# Mutations in a nanobody designed against a bacterial S-adenosylmethionine tRNA ribosyltransferase

The target was a bacterial protein annotated as S-adenosylmethionine tRNA ribosyltransferase, possibly a single domain of it.

Target sequence: MAAQNNDTRGSNRDVRTAIMQLLAARGPDKTICPSEAARRVRPDAWRPLLPIVREAAGQLAAAGTIVVQQGDRTVDVADARGPIRLALASGKSQQQNSQDEKPDP

Starting nanobody: EVKLVESGGGLVQPGGSLRLSCAASGSIVRFYLMGWYRQTPGKQRDLVADINDEGATYYGDSVKGRFTISRDNTKNTVYLQMNSLKPEDTAVYYCYGEDYDEHEYWGQGTQVTVSS

Predicted complex (target, then binder):
């Protein structure tokens, strides 16, 4: 019983760690997809981790540490359909300087 | 049907270099990820390196700083430059690709042997 719960919670923790390690290594201008994080945790059996990666991405996005994207748009992972990308929120904050527009005209 | 074909494996002395190549043949599939796993007898396959369609890379800790992955999207080809090779790098290296629907494609593997 406890081992089954630990597998789920352990997998979520491992996935969150992998997401943050990958994004940190890539820097603020790059993204990752869920399969990259999953492969980091279980390279030979990664596909079952994909729902856990989406859940972990939602948790990290709610905490403000990452953003979830489709194309150029930031999206809520719970509403997203199809492929998503993950990026550091601090990288998006740096990119927000270029969007720090006051409408002149 | 997608076929991935590896090349560049072989026997090399410690400290030497090899360059692996992998190309998709007969394929119209676009790959989001391309990369390399390796496997030694009796062990699980390890993720060596991969690269996504934005050029973002990942390296396993044991190869970081020594291996460089790159890709040529126009040729649907991925490369692995392996420098400062050690006996521990001896393995079968498998090319893989992942399309945009997370379907996985594999090559047949190429042997790399690092030995005196």
């Amino acid at each position: 019983m406890a081992a089954q719960n630990n597998d789920t919670r352990g997998s979520n923790r491992d996935v969150r760690t992998a997401i943050m390690q990958l994004l940190a290594a890539r820097g603020p201008d790059k993204t990752i997809c869920p399969s990259e994080a999953a492969r980091r945790v279980r390279p030979d059996a990664w596909r079952p981790l994909l729902p856990i990666v989406r859940e972990a991405a939602g948790q990290l996005a709610a905490a403000g540490t990452i953003v979830v994207q489709q194309g150029d748009r930031t999206v809520d992972v719970a509403d997203a359909r199809g492929p998503i990308r993950l990026a550091l929120a601090s990288g998006k904050s740096q990119q927000q300087n270029s969007q720090d527009e006051k409408p002149d005209p | 049907e997608v076929k991935l074909v590896e090349s560049g494996g072989g026997l090399v002395q410690p400290g030497g270099s090899l360059r692996l190549s992998c190309a998709a043949s007969g394929s119209i599939v676009r790959f989001y990820l391309m990369g390399w796993y390796r496997q030694t007898p009796g062990k699980q396959r390890d993720l060596v390196a991969d690269i996504n369609d934005e050029g973002a890379t990942y390296y396993g800790d044991s190869v970081k700083g020594r291996f460089t992955i790159s890709r040529d999207n126009t040729k649907n080809t991925v490369y692995l430059q392996m420098n400062s090779l050690k006996p521990e790098d001896t393995a079968v290296y498998y090319c893989y690709g992942e399309d945009y629907d997370e379907h996985e494609y594999w090559g047949q593997g190429t042997q790399v042997t690092v030995s005196s």

The site comprised helical target residues, including Arg26, Glu36, Arg39, Arg40, Trp46 and Arg47, loop residues such as Lys30, Thr31 and Cys33, and Arg85 on a strand. Numbering is sequential along each chain and follows no antibody scheme. Nothing was assayed: all structures and effects on binding were predicted by a model. Each step introduced mutations into the parent, the best nanobody so far, and was judged against it.

Step 1. Leu33Ala + Asp53Leu + Tyr58Ile ranked far lower, and the complex could not be modelled reliably. In the parent, Leu33 had rested against target Glu36, Asp53 had formed a salt bridge with target Arg85, and Tyr58 had contacted target Leu22 and Arg40. Losing bulk or charge at any of these positions could have been responsible.

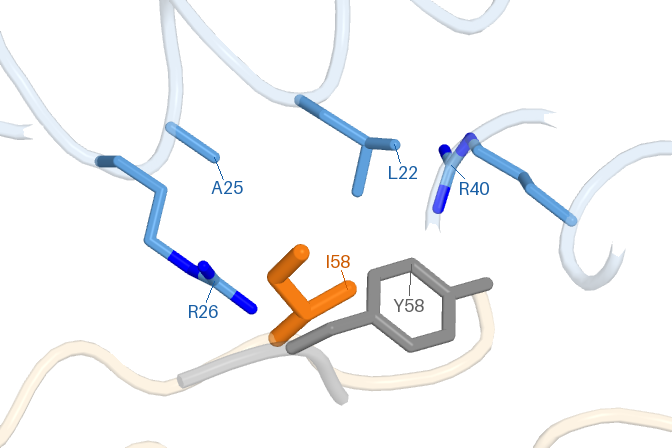
Tyr58Ile near target Leu22, Ala25, Arg26 and Arg40, with the old side chain gray, the new one orange and target residues blue. In every panel, a dashed line is a polar contact in that particular model; the description keeps to bonds found in a majority of the models.

Step 2. Tyr96Arg was predicted to be severely damaging and gave no dependable binding mode. Tyr96, in CDR3, had lain against target Arg39, so the mutation probably brought like charges together.

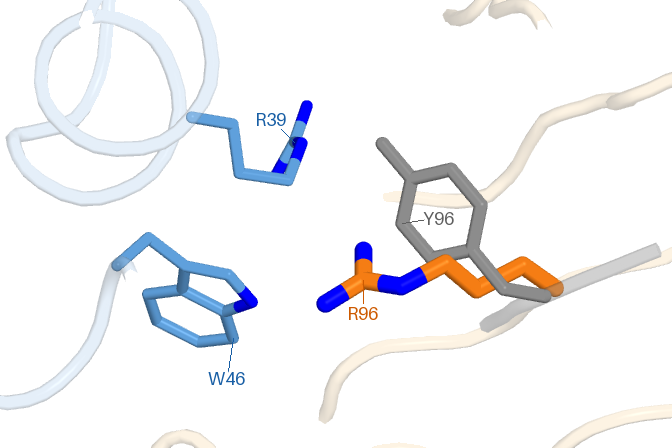
Tyr96Arg with target Arg39 and Trp46.

Step 3. Tyr96Ile outperformed the parent in silico and replaced it. Isoleucine only grazed target Arg39, while binder Leu33 gained contact with that arginine and binder Thr57 lost its backbone hydrogen bond to target Arg26. A smaller, uncharged side chain may have left Arg39 more room, although the contacts did not clearly explain the gain.

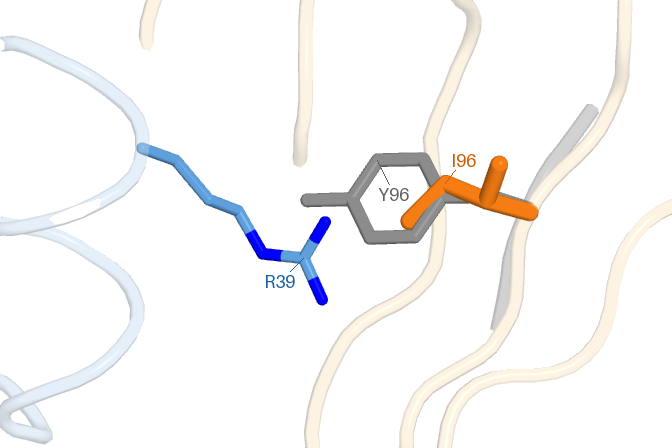
Tyr96Ile beside target Arg39.

Step 4. Tyr58Asp was expected to be a weaker binder. In CDR2, the ring's contact with target Arg40 gave way to a salt bridge, which apparently did not make up for the lost aromatic surface in this parent.

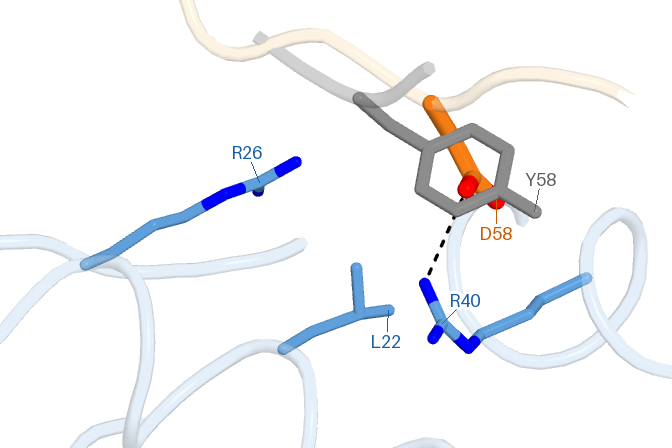
Tyr58Asp with target Leu22, Arg26 and Arg40.

Step 5. Tyr32Arg + Asn52Ile + Ile96Val ranked much lower, with no reliable placement on the target. Binder Tyr32 had hydrogen-bonded to target Glu36 and the Cys33 backbone and leaned against Arg85, whereas Asn52 and Ile96 had made only marginal contacts. Repulsion between the new arginine and Arg85 was plausible, but was not tested separately.

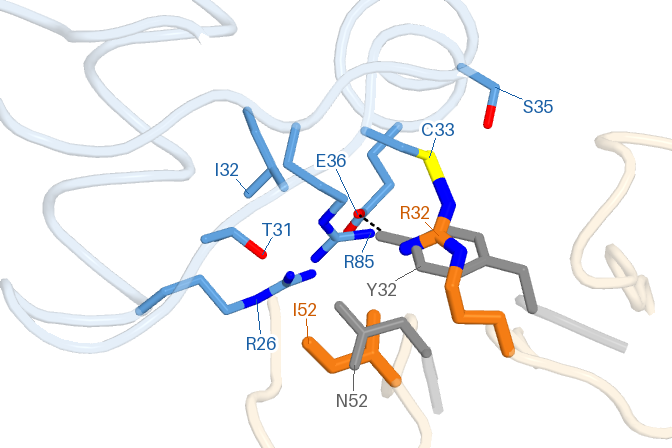
Tyr32Arg and Asn52Ile among target Arg26, Thr31, Ile32, Cys33, Ser35, Glu36 and Arg85.

Step 6. Asp50Ile was predicted to be tolerated, ranking about level with the parent, which was retained. It removed a negative charge close to target Glu36, but the isoleucine merely brushed target Arg39, and binder Leu33 lost contact with that residue. These effects may have cancelled.

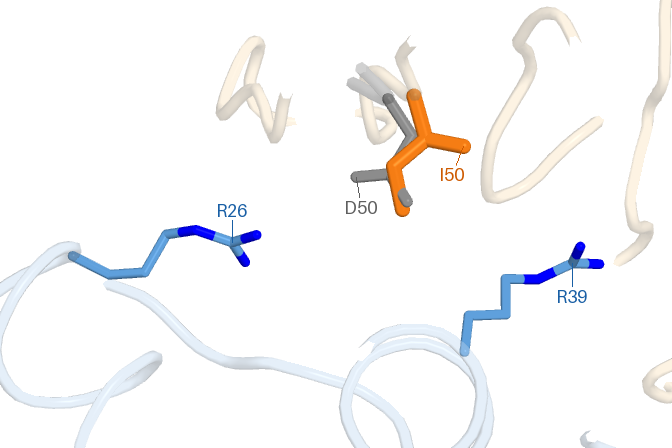
Asp50Ile near target Arg26 and Arg39.

Step 7. Tyr58His underperformed badly in silico, leaving the binding mode uncertain. The smaller, more polar ring may have been a poor substitute against target Arg40, while also lacking aspartate's negative charge.

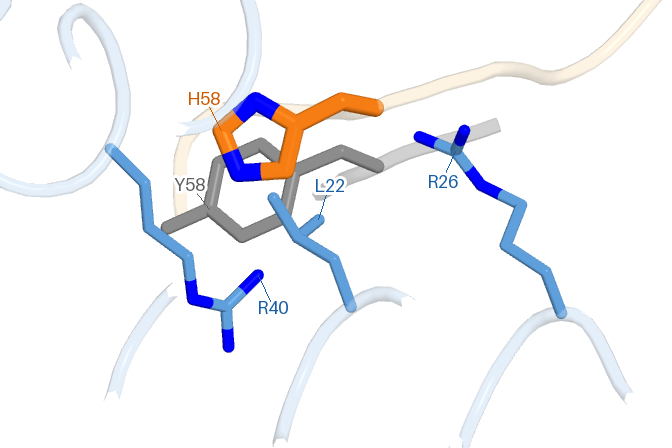
Tyr58His with target Leu22, Arg26 and Arg40.

Step 8. Tyr32Asp + Tyr58Asn + Glu98Met was predicted to destabilize the complex greatly, and no trustworthy structure emerged. Both interface tyrosines were removed, along with the carboxylate through which Glu98 had hydrogen-bonded to target Ser35 and paired with Arg39. Their separate contributions could not be resolved.

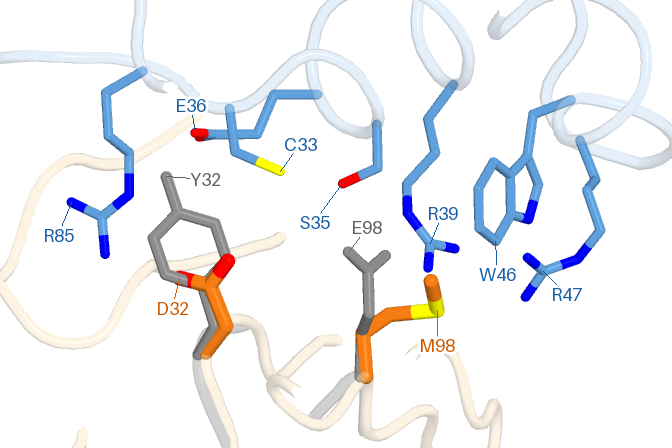
Tyr32Asp and Glu98Met, laid onto the parent's pose, with target Cys33, Ser35, Glu36, Arg39, Trp46, Arg47 and Arg85.

Step 9. Asp50Ile + Ala56Ser + Tyr58Asp ranked far higher and became the parent. Ile50 removed the like charge near target Glu36, and Ser56 kept alanine's contact with target Arg26. Asp58 formed a salt bridge with target Arg40 and contacted Leu22, although binder Lys64 also came close to the like-charged Arg40. On the same parent, Asp50Ile alone had been neutral and Tyr58Asp alone unfavorable, so the gain arose from Ala56Ser, which was not tested alone, or from the combination. One possibility was that moving a negative charge away from Glu36 and toward Arg40 suited the site better than either change by itself.

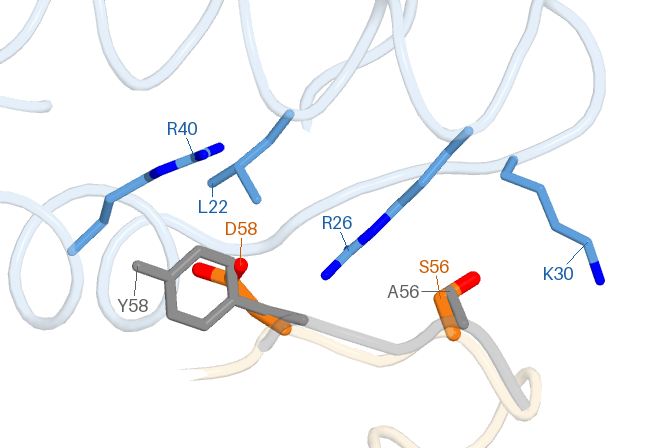
Tyr58Asp and Ala56Ser with target Leu22, Arg26, Lys30 and Arg40.

Step 10. Asp53Trp + Glu98His + Glu102Gln was expected to bind much more weakly and could not be positioned with confidence. Asp53 and Glu98 had paired with target Arg85 and Arg39, respectively, and Glu102 had bonded to Arg47 through its backbone. Removing these acids probably spoiled the charge match with the arginines.

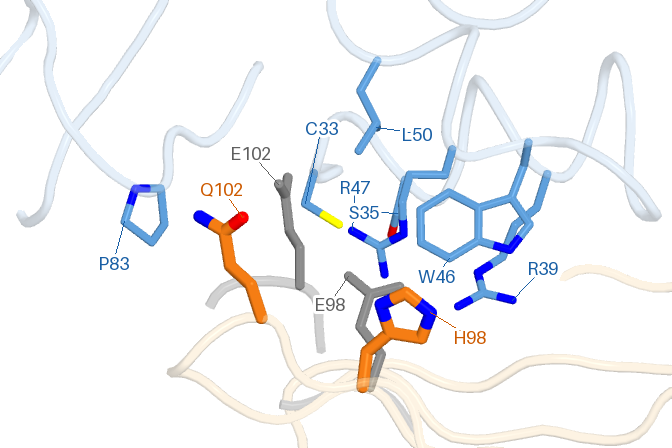
Glu102Gln and Glu98His, laid onto the parent's pose, with target Cys33, Ser35, Arg39, Trp46, Arg47, Leu50 and Pro83.

Step 11. Ile50Val + Glu98Phe + Glu102Tyr also ranked far lower, without a credible complex. Ile50 had made only light contacts, and the hydrogen bond from Glu102 had used its backbone. Suspicion therefore fell on Glu98, whose bonds to target Ser35 and Arg39 a phenylalanine could not reproduce, though this remained unproven.

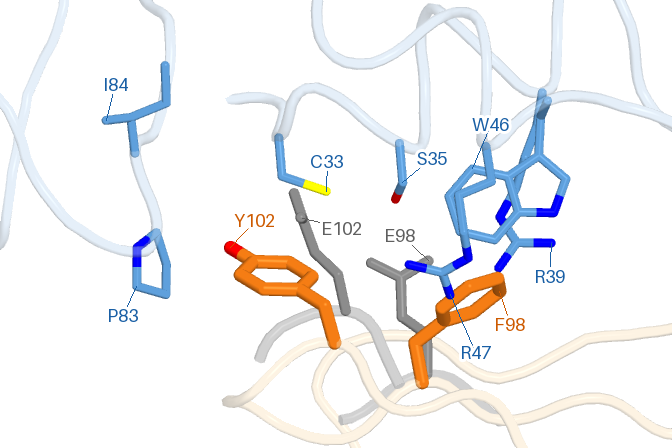
Glu102Tyr and Glu98Phe, laid onto the parent's pose, with target Cys33, Ser35, Arg39, Trp46, Arg47, Pro83 and Ile84.

Step 12. Glu104Ile was predicted to be highly damaging, and the model no longer settled on a reliable arrangement. This CDR3 glutamate had formed a salt bridge with target Arg39 and both hydrogen-bonded to and rested against Trp46. Isoleucine could supply neither polar interaction, which suggested that the carboxylate was an anchor.

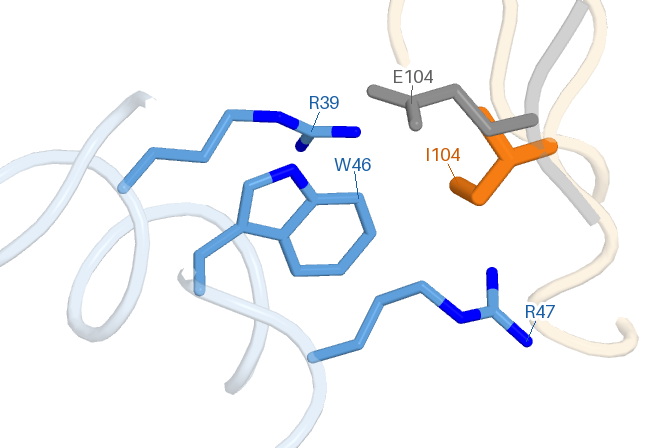
Glu104Ile with target Arg39, Trp46 and Arg47.

Step 13. Tyr32Ile was predicted to be advantageous and was carried forward. In CDR1, isoleucine kept the contacts with target Cys33 and Arg85 but gave up tyrosine's hydrogen bonds to Glu36 and the Cys33 backbone. A compact nonpolar fit seemed to matter more here than those bonds.

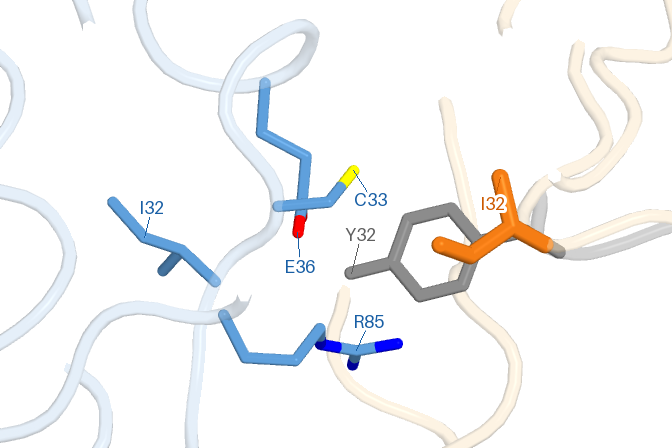
Binder Tyr32Ile with target Ile32, Cys33, Glu36 and Arg85.

Step 14. Ser56Asp underperformed in silico. Aspartate kept the contact with target Arg26 and added a salt bridge to Lys30, while binder Ile50 and Glu98 gained contacts with target Arg39 and Trp46, respectively. However, binder Glu54 lost hydrogen bonds involving the backbone at target Lys30 and Thr31, a disturbance that may have outweighed the additions.

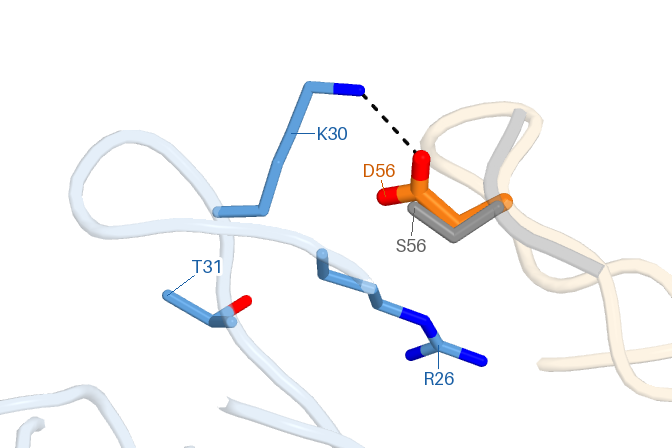
Ser56Asp with target Arg26, Lys30 and Thr31.

Step 15. With Glu54Ser, the nanobody ranked far lower. This CDR2 glutamate had hydrogen-bonded to target Lys30 through its own backbone, bonded to both the backbone and side chain of Thr31, and paired with Arg85. Serine, short and uncharged, retained only a glancing contact with Lys30.

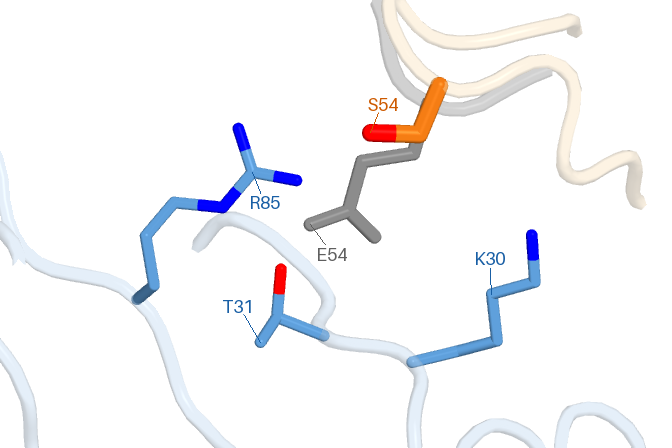
Glu54Ser with target Lys30, Thr31 and Arg85.

Step 16. His103Asp left the ranking essentially unchanged and was not adopted. Both side chains only skimmed target Arg47, so the added negative charge seemed too peripheral to matter.

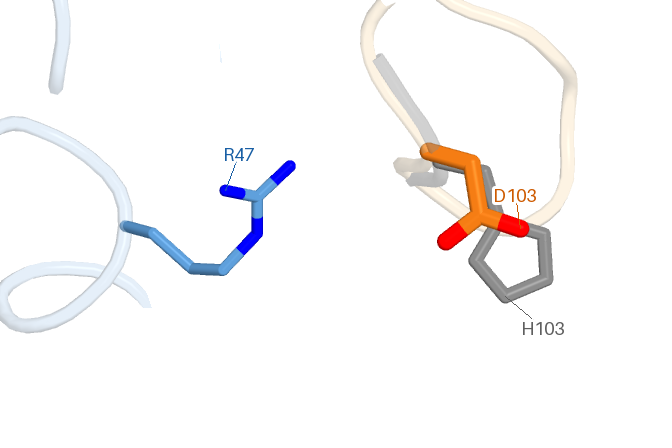
His103Asp near target Arg47.

Step 17. Glu54Asp was expected to be a much weaker binder. Despite keeping the charge, aspartate lost the hydrogen bonds and salt bridge and made only faint contact with target Lys30, Thr31 and Arg85. Binder Asn52 also lost contact with target Glu36. Together with step 15, this suggested that the position needed glutamate's full reach.

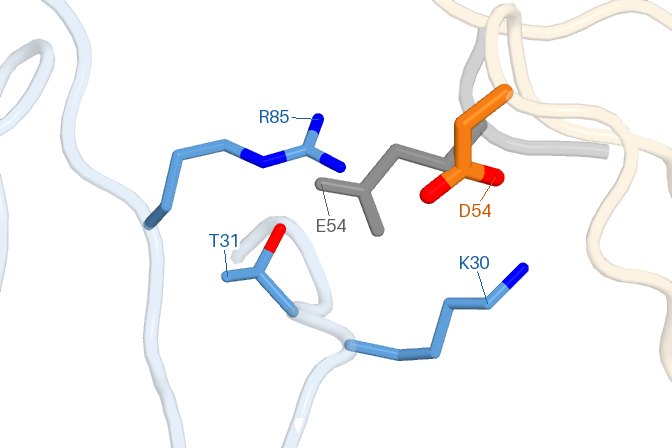
Glu54Asp with target Lys30, Thr31 and Arg85.

The best design was that of step 13, carrying Tyr32Ile + Asp50Ile + Ala56Ser + Tyr58Asp + Tyr96Ile. It ranked far higher than the starting nanobody, and its interface was predicted with confidence.

Final nanobody: EVKLVESGGGLVQPGGSLRLSCAASGSIVRFILMGWYRQTPGKQRDLVAIINDEGSTDYGDSVKGRFTISRDNTKNTVYLQMNSLKPEDTAVYYCIGEDYDEHEYWGQGTQVTVSS

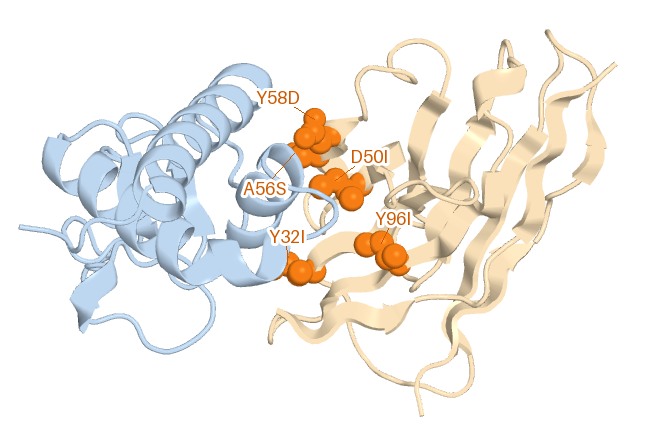
The whole final complex, with the target pale blue, the binder pale orange and side chains that differ from the start as orange spheres.

Overall, the predictions favored acidic binder residues placed precisely against the target's arginines. Single mutations supported Glu54, reaching Thr31 and Arg85, and Glu104, engaging Arg39 and Trp46. Glu98 and Asp53 also paired with Arg39 and Arg85, but were changed only in combinations. Framework Tyr37, never mutated, hydrogen-bonded to Arg39 and the Pro43 backbone.

Elsewhere, the predictions preferred isoleucine to tyrosine at binder position 32, against target Cys33 and Arg85, and at position 96, near Arg39. Asp58, opposite Arg40, was favored only together with Ile50 and Ser56. They argued against arginine at position 96, histidine at 58, shortening Glu54 and making position 104 nonpolar. Extra negative charge was not useful in itself: aspartate was neutral at position 103 and unfavorable at 56, despite forming a new salt bridge there.